Design review of a nanobody against an XRE family transcriptional regulator

A leucine near the C-terminus of the target, an XRE family transcriptional regulator from Eubacteriales, offers a hydrophobic foothold just ahead of a run of charged residues. The starting nanobody meets it with both its framework and its CDR3 loop. All structures and binding effects described here come from a computer model, and none has been measured.

Target sequence: MKGGVNLYKKFESLLKERNVTAYQVSKNTGIATATLSEWKKGTYTPKADKLLKIAQYFEVPIEYFLEKRDEINE

Starting nanobody: QVQLQESGGGLVQAGGSLRLSCAASGRTSSIDLMAWFRQTPGKEREFVAAIDWSSGLPLYADSVKGRLTISRGNAKNTVSLQMNVLKPDDTAVYYCAALILRGTYLDFYWGQGTQVTVSS

Numbering is sequential along each chain and follows no antibody scheme. The leucine is target L66, contacted by binder F47 and L106. In CDR3, binder T104 and L106 pair their backbones with target V5, L7 and Y8, while binder L101 and G103 meet the loop around target T45. Binder D32 in CDR1 forms a salt bridge with target K47, and CDR2 covers target A48, D49, L52 and I62. Each variant is built on the best design so far, called the baseline, and compared with it.

All told, the L33M and F108Y variant is predicted to bind the target more strongly than the starting design. In CDR1, M33 only grazes target A48 and L66. In CDR3, Y108 keeps the phenylalanine's contact with target V5, adds one with K68 and hydrogen bonds to the L66 backbone. In the framework, F37 gains target E67 while E44 loses target R69. The added hydroxyl is a plausible source of the gain, though neither substitution is tested alone. Both enter the baseline.

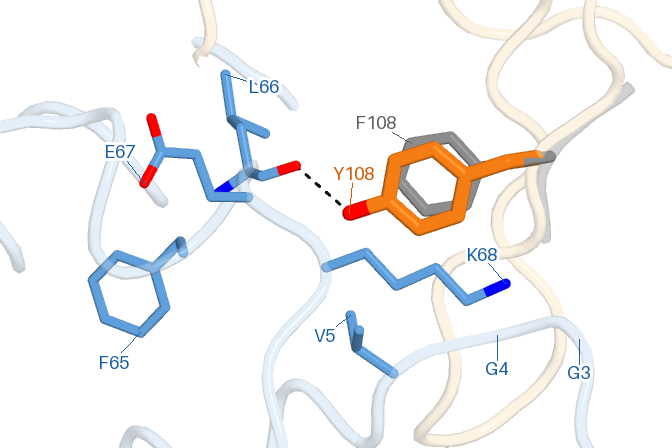
Binder F108Y beside target V5, L66 and K68, with the old side chain in gray, the new one in orange and target residues in blue. Each close-up shows one of several predicted models, with close polar atoms joined by dashes; only those that persist from model to model count as bonds in the text.

With A50F and L101N, predicted affinity falls far below the baseline, and the model finds no reliable placement for the binder. In the baseline, A50 in CDR2 sits at the edge of target L66, and binder L101 lies against target T45 and K47. A phenyl ring may not fit, or asparagine may be too polar, but there are no new contacts to test either idea.

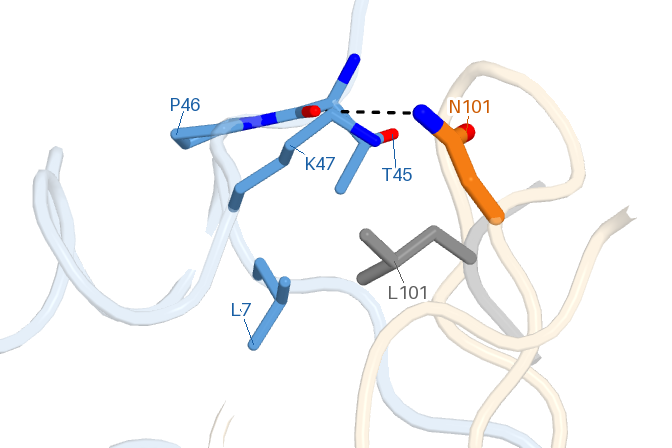
Binder L101N near target T45, P46 and K47.

The binder with D32N and Y108T is expected to bind much less avidly than the baseline. Neutral N32 loses the salt bridge to target K47. Threonine at 108 gives up the tyrosine's contacts with target V5, L66 and K68 and merely brushes M1 and G3, and binder F37 leaves target E67. Losing either the charge pair or the ring's reach could account for the drop.

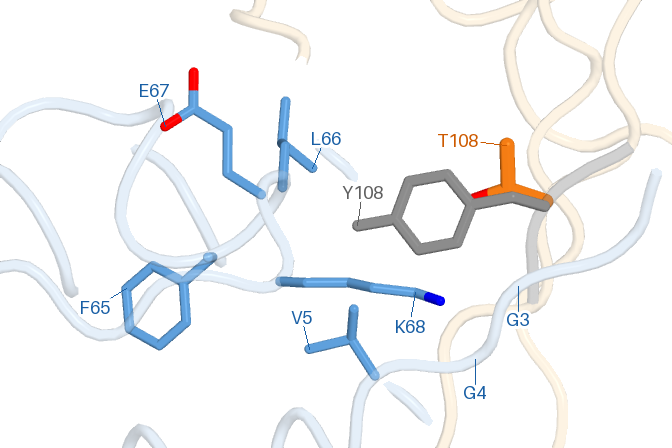
Binder Y108T near target G3, V5, L66 and K68.

Pairing L101N with G103L is likely a large setback. N101 loses target K47 and keeps only a faint contact with T45. L103 retains the backbone hydrogen bond to target T45, but neighboring binder T104 loses both its backbone bond and its packing with target Y8. A side chain in place of glycine may distort this turn, and a new salt bridge from binder D52 to target K47 does not compensate.

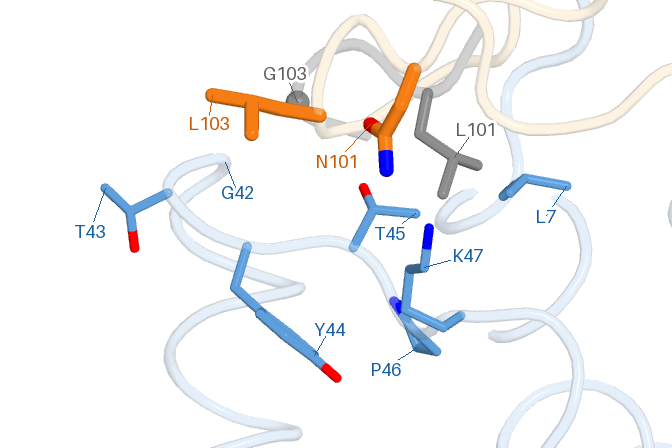
Binder G103L and L101N along the target loop from G42 to K47.

Overall, the L101R and G103S variant binds more weakly in the model. Arginine's long chain preserves the packing against target T45 and K47 and adds a hydrogen bond to the T45 backbone, but it brings a positive charge close to that lysine. S103 still bonds to target T45, yet binder T104 again loses its backbone bond to target Y8, and binder L106 leaves target L66. Charge repulsion and a disturbed turn may both contribute.

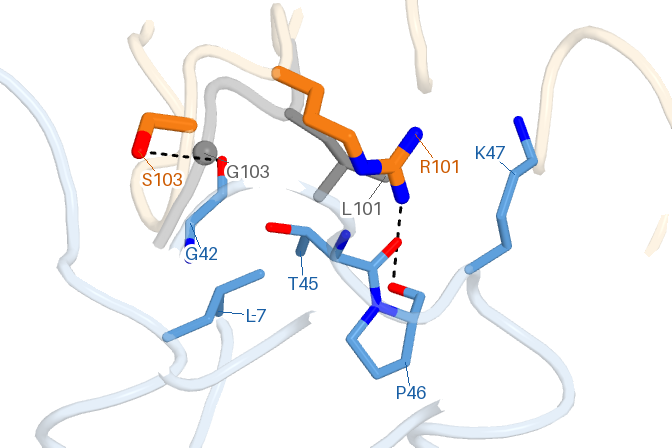
Binder L101R and G103S near target G42, T45 and K47.

For R102Y with G103F, computed affinity is diminished versus the baseline. R102 only skims target M1 and T45, and the tyrosine makes no consistent contact. F103 keeps the bond to target T45 and rests its ring on target G42. Binder T104 gains a hydrogen bond to target N6 but loses its backbone bond to Y8. That loss accompanies leucine, serine and phenylalanine at 103, which suggests the turn needs glycine's conformational freedom.

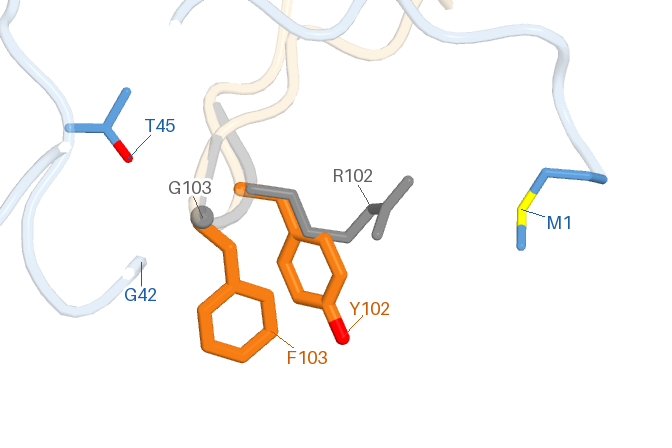
Binder G103F and R102Y near target M1, G42 and T45.

A binder carrying T104D and Y108H is predicted to hold the target far less tightly than the baseline. D104 keeps its backbone pairing with target L7 but loses Y8 altogether, perhaps because a carboxylate suits an aromatic neighbor less well than threonine does. H108 preserves the hydrogen bond to target L66 without the packing against V5 and K68. Binder F37, L101 and L106 also lose contacts, so the loosening extends beyond the substituted positions.

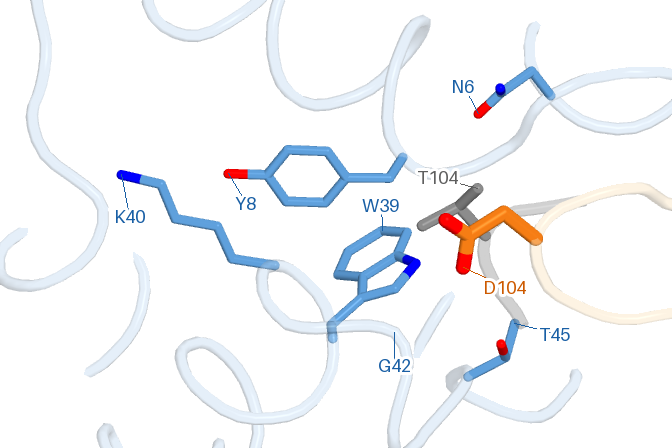
Binder T104D among target N6, Y8, W39 and K40.

L59I with Y105H is likely a wash for predicted binding. In CDR2, I59 keeps the contact with target L52 and also reaches I62. In CDR3, H105 lies against target V5 and N6 as the tyrosine does. Exchanging one aliphatic side chain for another, and one flat ring for another, appears to be tolerated here. Neither substitution is carried forward.

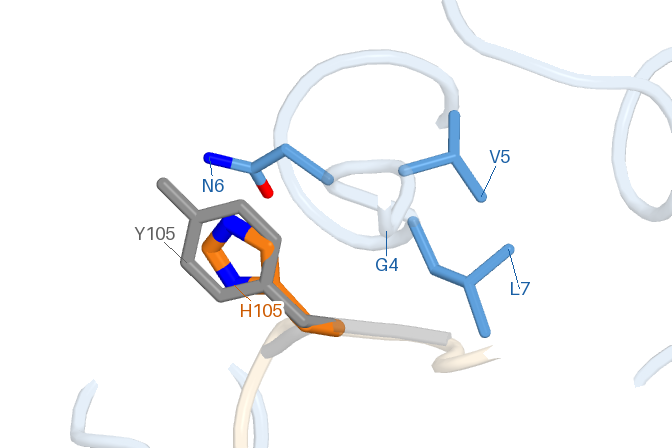
Binder Y105H beside target G4, V5, N6 and L7.

All told, the L99W and L106I variant is predicted to bind far more weakly. In CDR3, W99 turns a marginal contact with target L66 into packing against both A48 and L66. I106 keeps the backbone bond to target V5 and the contact with L7, but loses L66. The binder shifts on the target, and its F47 loses target L66 and the hydrogen bond to E67. The bulky indole may push the framework aside, or isoleucine's branching may fit poorly.

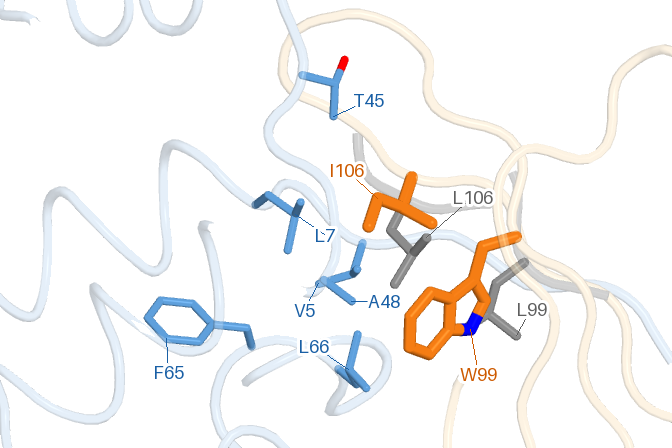
Binder L106I and L99W near target V5, L7, A48 and L66.

With L101D and D107M, modelled affinity drops sharply, and no dependable bound structure emerges. Binder D107 has only a glancing contact with target G4 in the baseline, whereas binder L101 covers target T45 and K47. An aspartate beside a lysine might look attractive, but it removes nonpolar surface that probably lies along the lysine's carbon chain. Without a structure, that explanation stays tentative.

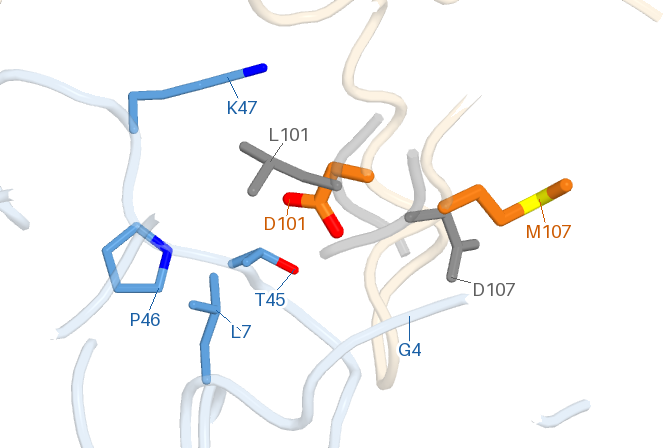
Binder L101D and D107M, laid onto the baseline's pose, near target G4, T45 and K47.

The binder with L106E and D107Q should, by the model, bind much less avidly than the baseline. E106 retains the backbone bond to target V5 but loses L7 and L66, while Q107 stays peripheral, near target K2 and G4. Binder F37 and F47 both let go of target E67. Placing a charge between two target leucines is the likelier cause.

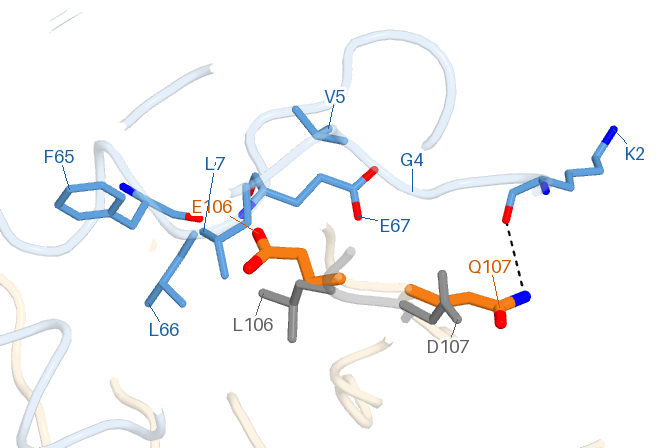
Binder L106E and D107Q near target G4, V5, L7 and L66.

M33A combined with I100R is likely a major setback. Alanine removes the methionine's light contacts with target A48 and L66. Position 100 in CDR3 makes no lasting contact as either isoleucine or arginine, and binder Y109 gains target K2. These contacts do not explain so large a decline, which might instead reflect how the binder supports its own loops.

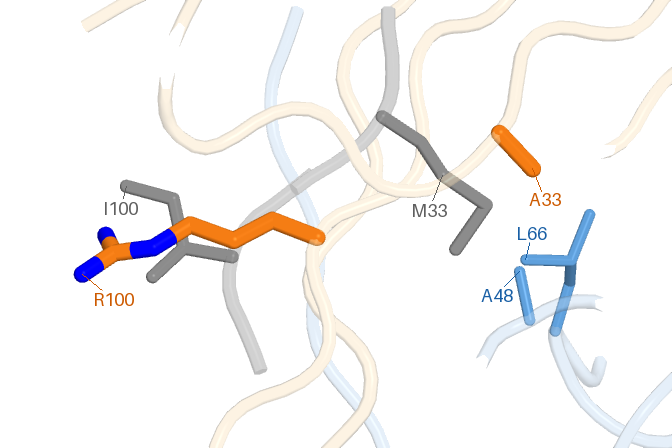
Binder M33A and I100R with target A48 and L66.

Taken together, L99F and T104K give much weaker predicted binding. Locally, contacts grow: F99 settles against target L66, and K104 keeps the threonine's backbone bonds and Y8 packing on the target while reaching K40. However, binder F47 loses target E67, and binder L57 loses target A48. As with tryptophan, a larger residue at 99 may displace the framework, and bringing two lysines together may add a penalty.

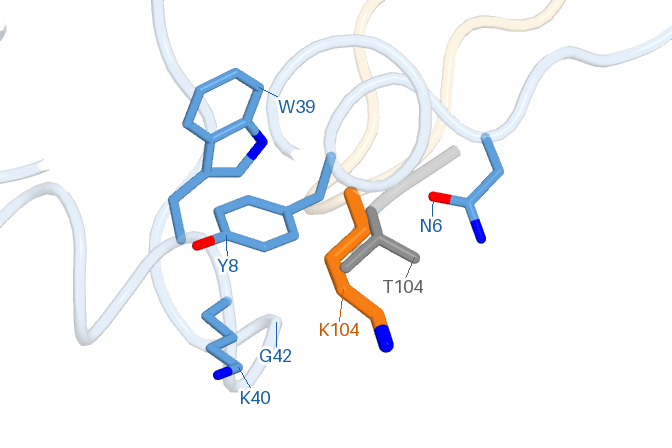
Binder T104K near target Y8, W39 and K40.

For L57T with Y108R, predicted affinity is lower than the baseline's. The shorter T57 in CDR2 no longer reaches target A48 and D49. R108 keeps the contact with target V5 and the hydrogen bond to L66 but loses K68, an unfavorable neighbor for another positive charge. Binder F37 also loses target E67. Either substitution could be responsible.

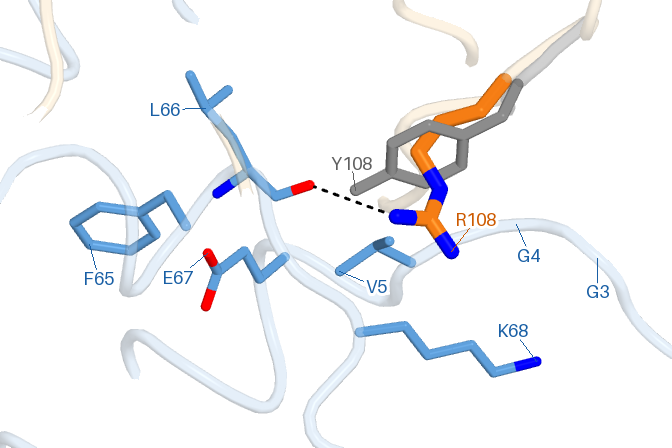
Binder Y108R beside target V5, L66, E67 and K68.

The binder with P58L and Y105W is expected to bind more avidly than the baseline. W105 keeps the contacts with target V5 and N6 and extends to G4, and binder T104 gains a hydrogen bond to target N6 while staying paired with Y8. The broader ring plausibly covers this extended stretch of target more fully. Position 58 in CDR2 makes no consistent contact before or after, although removing a proline could help indirectly. Both substitutions join the baseline.

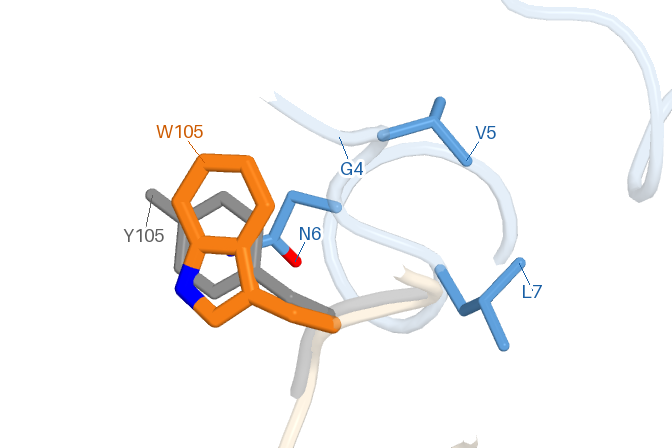
Binder Y105W beside target G4, V5, N6 and L7.

D52G with Y108L is likely a large step back from this new baseline. Glycine removes the CDR2 aspartate's contact with target A48. L108 touches target L66 and pairs its backbone with G3, but gives up G4, V5 and K68 and has no hydroxyl for the L66 backbone. The salt bridge from binder D32 to target K47 also disappears, as does the hold of binder F47 on target E67. The new contacts apparently cannot offset these losses.

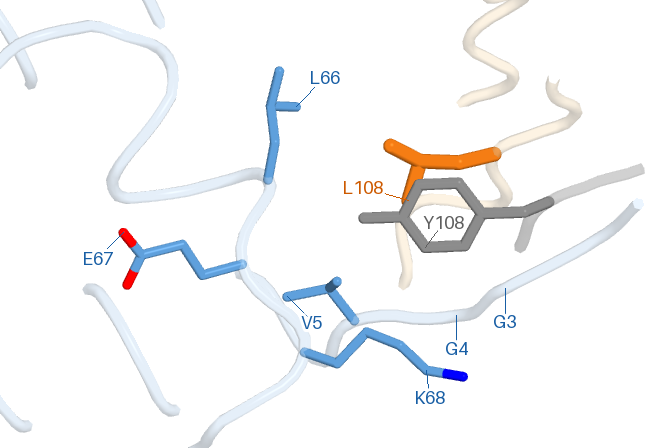
Binder Y108L near target G3, V5, L66 and K68.

All told, the D52F and L106K variant is computed to bind far more weakly, and its position on the target is too uncertain to read. In the baseline, binder D52 rests against target A48, and binder L106 sits among target V5, L7 and L66. A charge in that nonpolar patch is probably costly, consistent with the glutamate variant, though the bulk of F52 may also interfere.

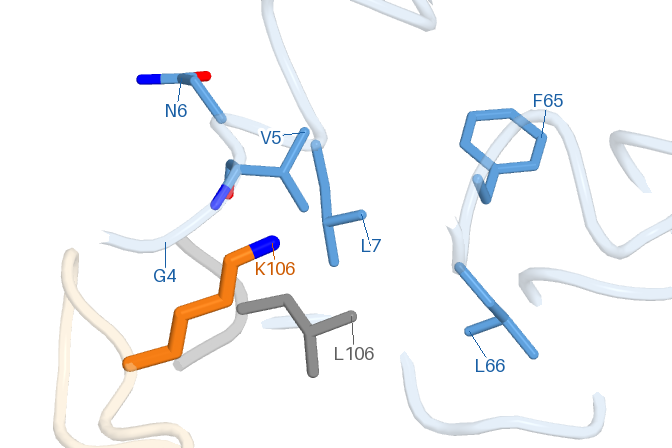
Binder L106K, laid onto the baseline's pose, near target V5, L7 and L66.

The best design overall carries L33M, P58L, Y105W and F108Y. It is predicted to bind far better than the starting nanobody, and its interface is modelled with confidence.

Final nanobody: QVQLQESGGGLVQAGGSLRLSCAASGRTSSIDMMAWFRQTPGKEREFVAAIDWSSGLLLYADSVKGRLTISRGNAKNTVSLQMNVLKPDDTAVYYCAALILRGTWLDYYWGQGTQVTVSS

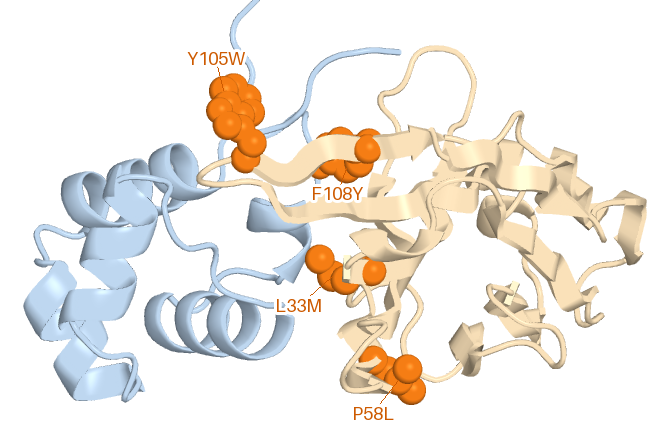
The whole final complex, with the target in pale blue, the binder in pale orange and the side chains that differ from the start as orange spheres.

The predictions favor a binder whose CDR3 pairs its backbone with target V5, L7 and Y8 while framework F37 and F47 cover target L66 and E67. Because substitutions come in pairs, preferences at single positions remain inferences. On the binder, they point to leucine at 101, glycine at 103, threonine at 104, a flat ring such as tryptophan at 105, and leucine at 106. Tyrosine suits 108, where it combines packing with a hydrogen bond to the target backbone. Around this core, the favored design keeps an acid at 32 for target K47, methionine at 33, aspartate at 52, and aliphatic side chains at 57 and 59 for the target helix bearing A48 and L52.

The predictions disfavor polar or charged residues at binder 101, a side chain at 103, charges at 104 or 106, and large aromatics at 99. Added contacts are not rewarded in the variants that also lose the backbone pairing with target Y8 or the framework's hold on target E67.